Designing a minibinder against an archaeal SUI1 homolog

A lone tyrosine, the only one in the target, sits on a β-strand at the binding site, among lysines and small hydrophobic side chains. The target is the protein translation factor SUI1 homolog from Nitrososphaeria, possibly a single domain of it, and the binder is a helical miniprotein of 94 residues.

Target sequence: MLKRLDEDDVKITVQLDVIKRGKRVTTIKGFTNEEQIASTAHELKKSIGTGGTYKNGIIVLQGDHRSKVTDFLLSKGFDKDAIEVI

Starting binder: SSKEEVKEEAKELLRKIVEERGDNTEISKMAVDEFEEMADAAVNNGVPPSFLEDYDPDFLDDFMSLFRFVFSDDGEDDEEVDELLSLLEFLFRN

In silico complex, binder last:
């Protein structure tokens, strides 16, 4: 039961996905706690003012919001090295 | 029941929209799966499609906005997408 103390490979991936017709969404992956996913999705949608959803540990936001998401995660105390922006 | 019939109508229209406009991206597939889960939950007497609804009171409207963004053709009017989302909203709020 010790894996929790040394999980330094937890990484949040903030990614731009381009779908048909050049439309852009931002996906956020890597959360392992469902309550954290829900609160993060809620705060991001409210802060950015965009549509979105979350399912199976993935948050999806309409538009390219990688910078705002990254700033949000840093403000929540995530280490810069734990955030990968693609 | 009439909700069950509306759900099946919605799923048939969803399949048509996916066939016409699907792009096989993870995002499009996720939106389709979420739509189907929401429709099923609404008919089965309201297990919210996400256990997280208590944290996000606007999740239906936000999801519908994302779905339009992903599946609507360029611009504003998309009768098929609007009809589909109206069916989902009916299921959720009736």
């Amino acid at each position: 039961m010790l894996k929790r103390l040394d999980e330094d490979d937890v990484k949040i991936t903030v990614q731009l996905d381009v779908i048909k017709r050049g439309k852009r969404v931002t996906t956020i992956k890597g959360f392992t706690n469902e309550e954290q996913i829900a609160s993060t999705a809620h705060e991001l949608k409210k802060s950015i003012g965009t549509g979105g959803t979350y399912k199976n540990g993935i948050i999806v936001l309409q538009g390219d919001h990688r910078s705002k998401v990254t700033d949000f995660l840093l403000s929540k105390g995530f280490d810069k090295d734990a955030i990968e922006v693609i | 029941s009439s909700k069950e019939e509306v759900k099946e109508e919605a799923k048939e229209l969803l399949r048509k929209i996916v066939e016409e406009r699907g792009d096989n991206t993870e995002i499009s597939k996720m939106a389709v799966d979420e739509f189907e889960e929401m429709a099923d939950a609404a008919v089965n007497n309201g297990v919210p499609p996400s256990f997280l609804e208590d944290y996000d009171p606007d999740f239906l409207d936000d999801f519908m906005s994302l779905f339009r963004f992903v599946f609507s053709d360029d611009g504003e009017d998309d009768e098929e997408v609007d009809e589909l989302l109206s069916l989902l909203e009916f299921l959720f709020r009736n």

Every complex here is a model, and every binding outcome is computed from such models rather than measured. Each mutant is built on and compared with the baseline, the best design so far. Mutations always refer to the binder.

1. What does D23Q+F59S do to the starting design? Prediction: affinity decreases sharply, and the baseline stays. The binder's loop residue Asp23 lies against target Lys20 and hydrogen-bonds to its backbone, while Phe59 in helix 4 only grazes target Lys45. The mutant has no reliable modelled pose. Losing the loop contact or the aromatic bulk could be responsible, but the two cannot be separated.

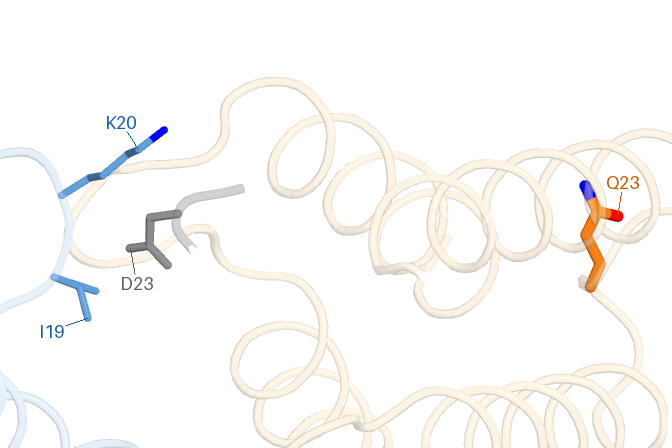
D23Q near target Ile19 and Lys20, with the mutant laid onto the earlier pose (old side chain gray, new orange, target residues blue). These views use one predicted model apiece and draw its polar contacts as dashes; some don't hold up in repeat predictions, and the text doesn't count them.

2. How does F51E, which puts an acid in helix 3, fare? Prediction: affinity is essentially unchanged, so the mutation is left behind. Neither the phenylalanine nor the glutamate makes a lasting contact with the target, which probably explains the indifference.

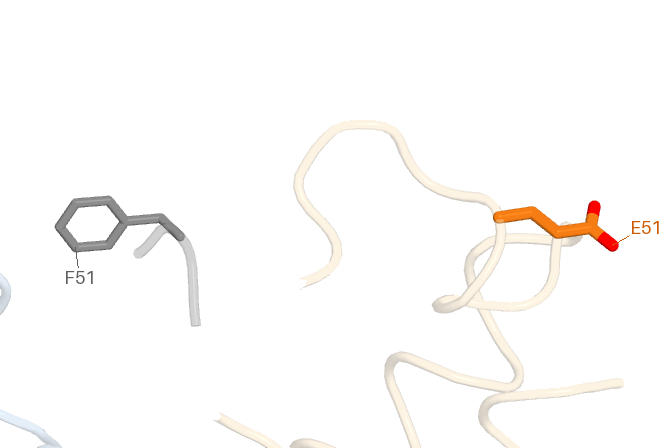
F51E, with the old binder laid onto the new pose and no target residue near enough to draw.

3. What follows from E34Q+F69Y? Prediction: this is expected to be a much stronger binder, and it becomes the baseline. In helix 2, Glu34 only brushes target Thr53 and Lys55, whereas Gln34 hydrogen-bonds to Thr53 and the Tyr54 backbone and rests against Lys55. Unlike a carboxylate, an amide can donate as well as accept hydrogen bonds, which suits a strand edge.

In helix 4, Tyr69 keeps the phenylalanine's contacts with target Lys23, Arg24, Val25 and Gln62 and adds a hydrogen bond to the Arg24 backbone. Binder Phe59 also settles against target Tyr54. Either mutation, or both, may supply the gain.

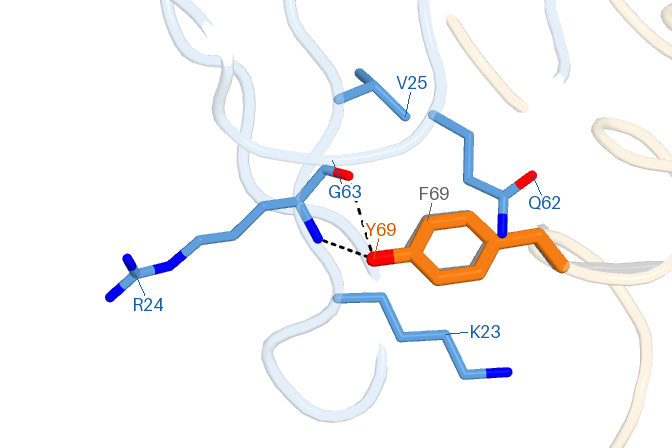
F69Y beside target Lys23, Arg24, Val25, Gln62 and Gly63.

4. Does M30L, in helix 2, change anything? Prediction: affinity increases, and the mutation joins the baseline. Met30 touches target Tyr54, Lys55 and Val60, while Leu30 trades Tyr54 for Ile58. A branched, less flexible side chain may fit this hydrophobic patch better, even though binder Glu26 now lies near the like-charged target Asp17.

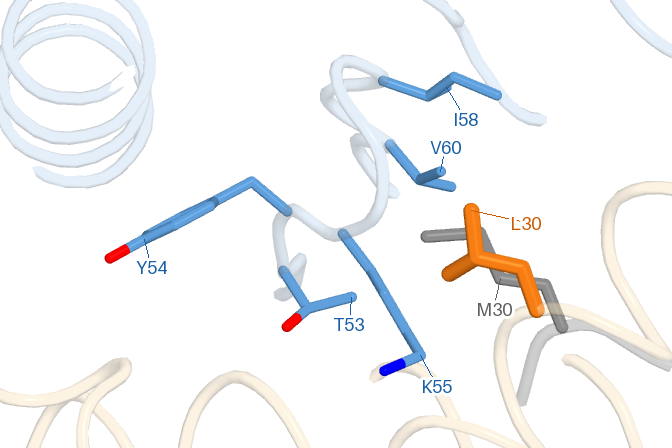
M30L among target Thr53, Tyr54, Lys55, Ile58 and Val60.

5. What happens with Q34N+D54G? Prediction: the mutant is expected to be a weaker binder and is set aside. Asn34 makes the same contacts as the glutamine, and binder position 54, in helix 3, stays clear of the target. Elsewhere, binder Thr25 leaves target Ile19 and binder Glu26 meets target Ile58. The contacts offer no clear explanation, though a shorter amide could strain the fit or glycine could loosen the helix.

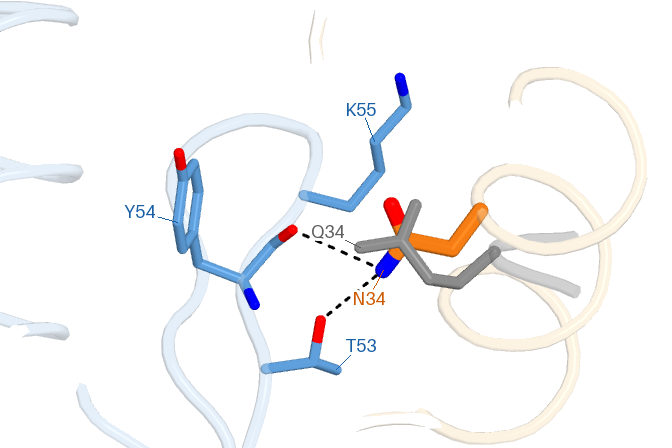
Q34N facing target Thr53, Tyr54 and Lys55.

6. How does D54K+D74P compare? Prediction: affinity holds about level, and neither mutation is kept. Binder position 54 again makes no steady contact. Pro74 gives up the loop's salt bridge to target Lys23, but neighboring Asp73 takes it over, which may compensate. Binder Asp23 also loses its hydrogen bond to target Lys20, and Thr25 its contact with target Ile19, with no evident net cost.

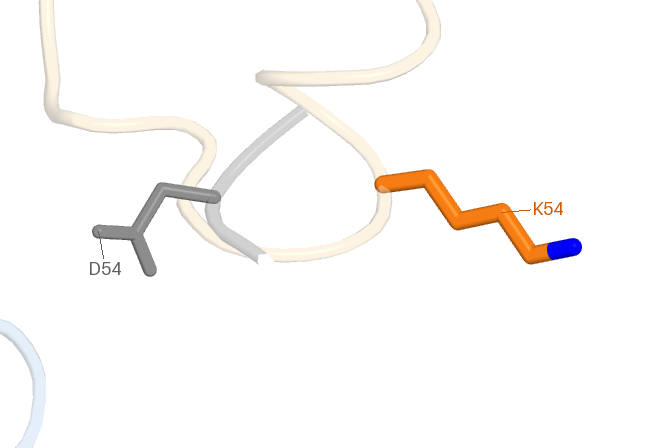
D54K, with the old binder laid onto the new pose and no target residue within drawing range.

7. Does R93S, at the end of helix 5, matter? Prediction: affinity barely moves, and the baseline stands. Neither side chain engages the target, so removing this charge appears to leave the interface alone.

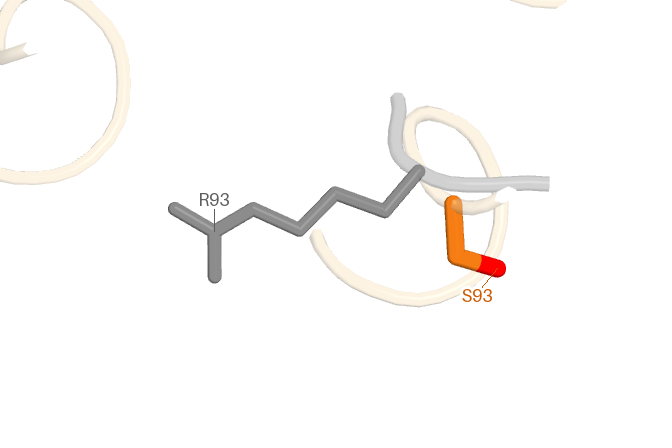
R93S, with no target residue close enough to show.

8. What is the effect of F63T+S72Y? Prediction: affinity decreases, so the pair is dropped. Phe63 in helix 4 rests on target Thr53, a contact the smaller threonine does not keep. In the following loop, Tyr72 makes its backbone hydrogen bond to target Arg21, where Ser72 bonds to Lys23. Binder Gln34 also loses its bond to the target Tyr54 backbone, and Leu30 leaves target Ile58. Either mutation might be disturbing the fit along the strands.

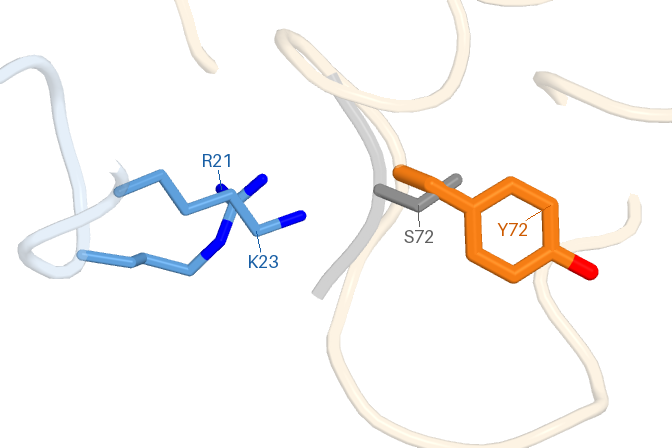
S72Y next to target Arg21 and Lys23.

9. What about D62Q+L66G, both in helix 4? Prediction: a far weaker binder is expected, and the baseline is retained. Asp62 forms a salt bridge with target Lys45 and a backbone hydrogen bond with Gly52. Leu66 covers target Gly52, Thr53, Val60 and Gln62. The mutant yields no dependable pose. Glycine would empty that central patch and could destabilize the helix, making it a plausible cause, but it is not tested alone.

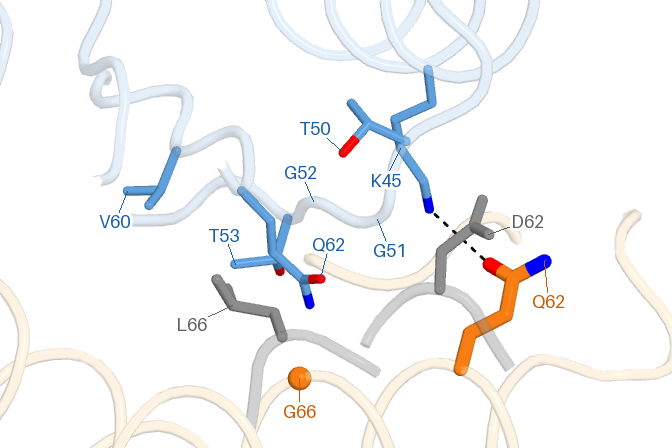
L66G and D62Q opposite target Lys45, Thr50, Gly51, Gly52, Thr53, Val60 and Gln62.

10. How does V70L, in helix 4, perform? Prediction: affinity is much the same, and valine stays. Both side chains touch target Ile19. Binder Ile27 picks up target Thr27 while Tyr69 loses target Val25, so the extra carbon seems only to redistribute the packing.

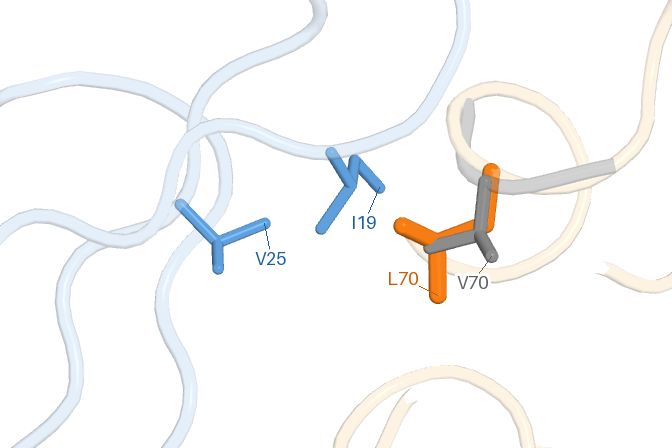
V70L near target Ile19 and Val25.

11. What does R21E+V70I bring? Prediction: there is no appreciable change in affinity, and the baseline carries on. Glu21 in helix 1 keeps the arginine's backbone hydrogen bond to target Lys20 and adds salt bridges to target Lys20 and Arg21. Ile70 still touches target Ile19. Exposed salt bridges often contribute little, and any benefit may be offset as binder Asp23 loses its bond to Lys20 and Thr25 slips off Ile19.

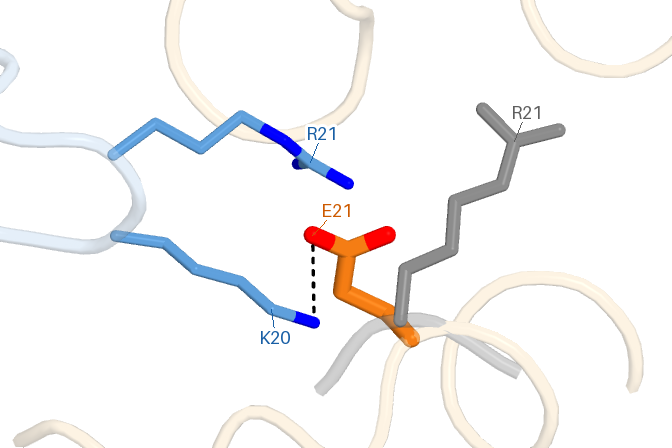
R21E alongside target Lys20 and Arg21.

12. Where does D23H+E37R leave the design? Prediction: affinity falls, and the mutant is discarded. His23 loses the aspartate's hold on target Lys20. In helix 2, Glu37 forms a salt bridge with target Lys55, whereas Arg37 places a positive charge beside it. Both mutations remove an acid next to a target lysine, so both may contribute.

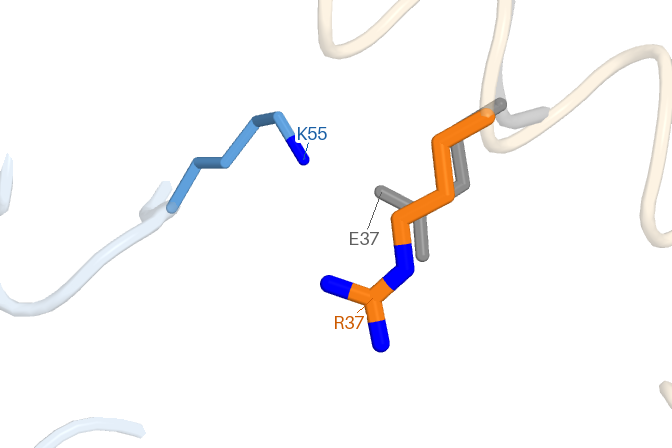
E37R beside target Lys55.

13. Does lengthening an acid with D33E make a difference? Prediction: binding is expected to be comparable, so aspartate remains. From helix 2, either residue leans on target Lys55, and the added reach finds no new partner.

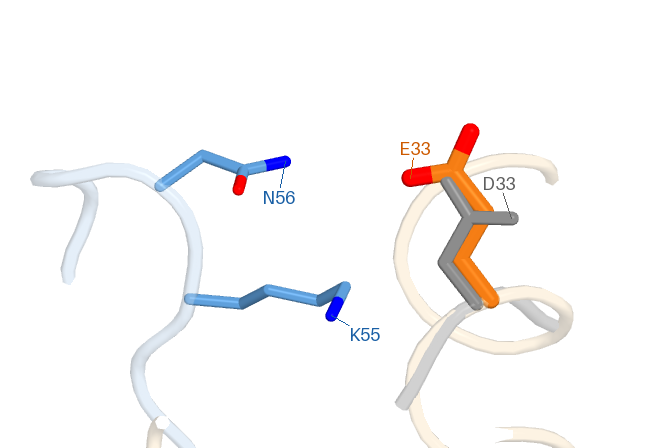
D33E near target Lys55 and Asn56.

14. What comes of D73Y? Prediction: affinity stays roughly where it is, as does the baseline. The binder's loop exchanges a salt bridge with target Arg21 for tyrosine packing against the same residue, and binder Gly22 gains a backbone hydrogen bond to target Lys20. Arginine pairs well with both acids and aromatic rings, so the trade may be even.

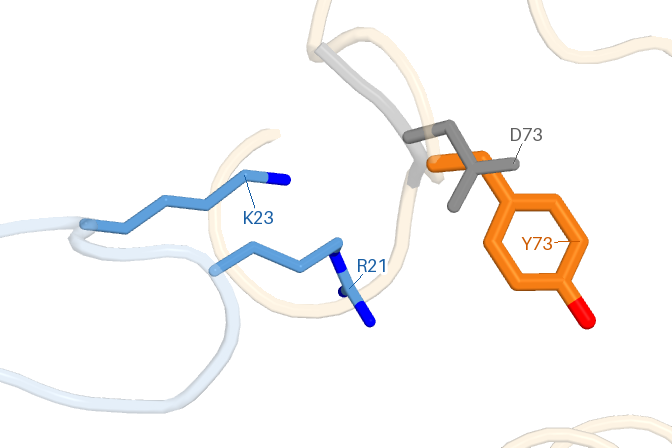
D73Y next to target Arg21 and Lys23.

15. How does the interface respond to E37D+D62G? Prediction: a stronger binder is expected, and both mutations enter the baseline. Asp37 keeps the salt bridge to target Lys55. Gly62 gives up the aspartate's contacts with target Lys45 but retains the backbone hydrogen bond to Gly52.

Binder Tyr55 and Pro57 now reach Glu35 and His42 on the target's helix, while binder Glu26 parts from target Asp17 and Lys29, and Leu30 from Ile58. Removing a side chain may let the binder settle closer to that helix, although the shorter acid could share the credit.

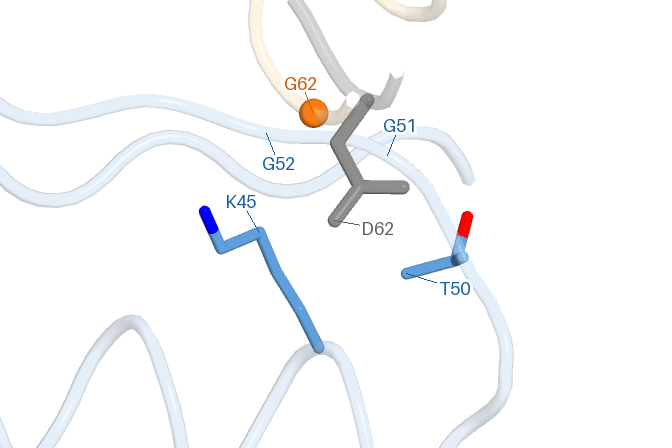
D62G opposite target Lys45, Thr50, Gly51 and Gly52.

16. What do two tyrosines, Q34Y+G62Y, do? Prediction: affinity drops steeply, and neither is adopted. Tyr34 lies against target Thr53 and Lys55 but lacks both of the glutamine's hydrogen bonds. Tyr62 touches target Lys45 and Thr50 and keeps its bond to Gly52, yet binder Phe63 loses its own backbone bond there. Binder Tyr55 and Pro57 also leave the target's helix. The rings may be propping the surfaces apart, though their separate effects are unknown.

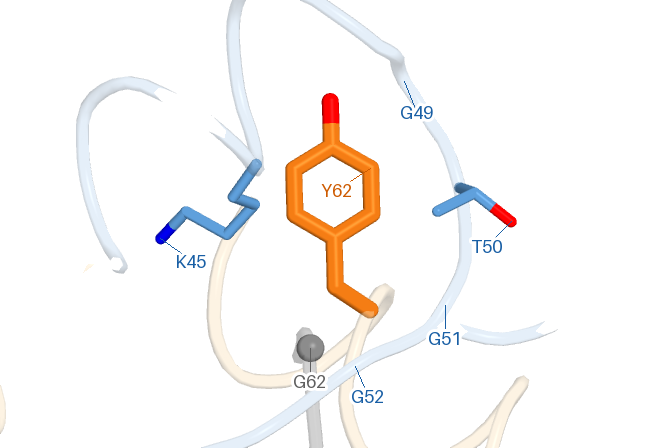
G62Y near target Lys45, Gly49, Thr50, Gly51 and Gly52.

17. What results from L66R+Y69F? Prediction: the mutant is expected to bind far more weakly, and the baseline is unchanged. No trustworthy pose emerges. Arginine would put a long, charged side chain where Leu66 covers target Val60 and its neighbors, and Phe69 lacks the hydroxyl likely to bond with the target Arg24 backbone. Since the starting design docks with Phe69, the arginine is the likelier cause of the lost pose.

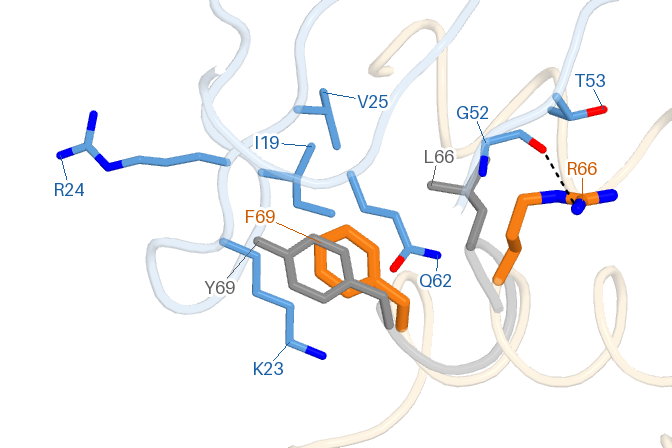
Y69F and L66R among target Ile19, Lys23, Arg24, Val25, Gly52, Thr53 and Gln62.

18. Does V70L behave differently on the present baseline? Prediction: affinity is again about equal, and the mutation is not carried forward. Leu70 touches target Ile19 as valine does, and binder Ile27 gains a contact with target Asp17 to no apparent effect.

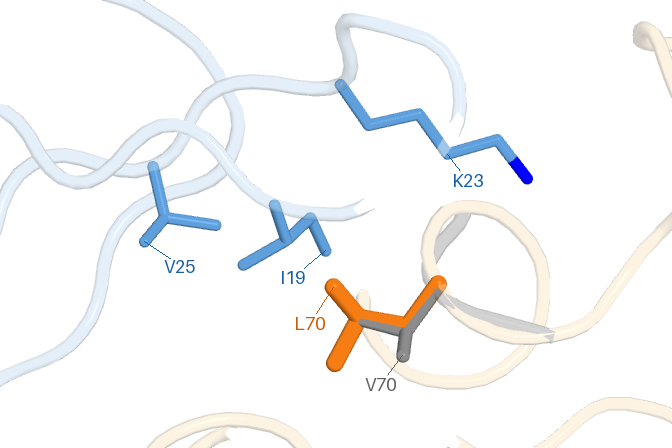
V70L beside target Ile19, Lys23 and Val25.

The best design is mutant 15, which carries M30L+E34Q+E37D+D62G+F69Y. It has a confidently modelled interface and is predicted to bind far more strongly than the start.

Final binder: SSKEEVKEEAKELLRKIVEERGDNTEISKLAVDQFEDMADAAVNNGVPPSFLEDYDPDFLDGFMSLFRYVFSDDGEDDEEVDELLSLLEFLFRN

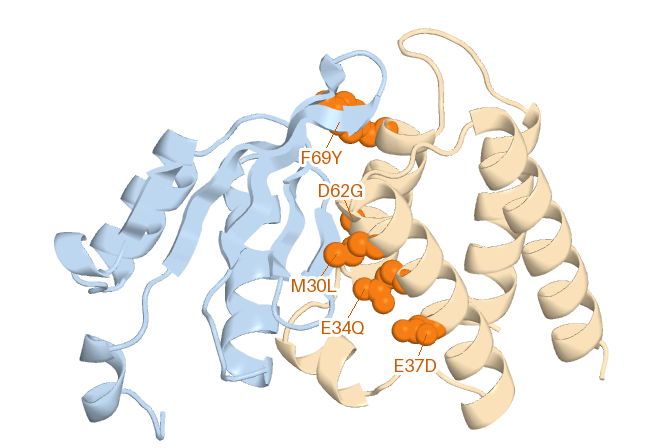
The final complex, with the target pale blue, the binder pale orange and side chains that differ from the start as orange spheres.

What does this target want from a binder? The predictions favor a hydrophobic center, with binder Ile27, Leu30 and Leu66 gathered on target Val60 and Phe63 on Thr53. Position 70 accepts valine, leucine or isoleucine against target Ile19. Around this center, the models favor side chains that hydrogen-bond to the target's backbone: Gln34 to Tyr54 and Tyr69 to Arg24. They also favor an acid at binder position 37 facing target Lys55, aspartate at 23 beside target Lys20, and glycine at 62, where the two backbones meet. Most of these preferences rest on paired mutations, so individual contributions remain uncertain.

The predictions argue against glycine or arginine at binder position 66, tyrosines at 34 and 62 together, and a positive charge beside target Lys55. Extra salt bridges at the rim, and mutations away from the interface, bring no predicted gain.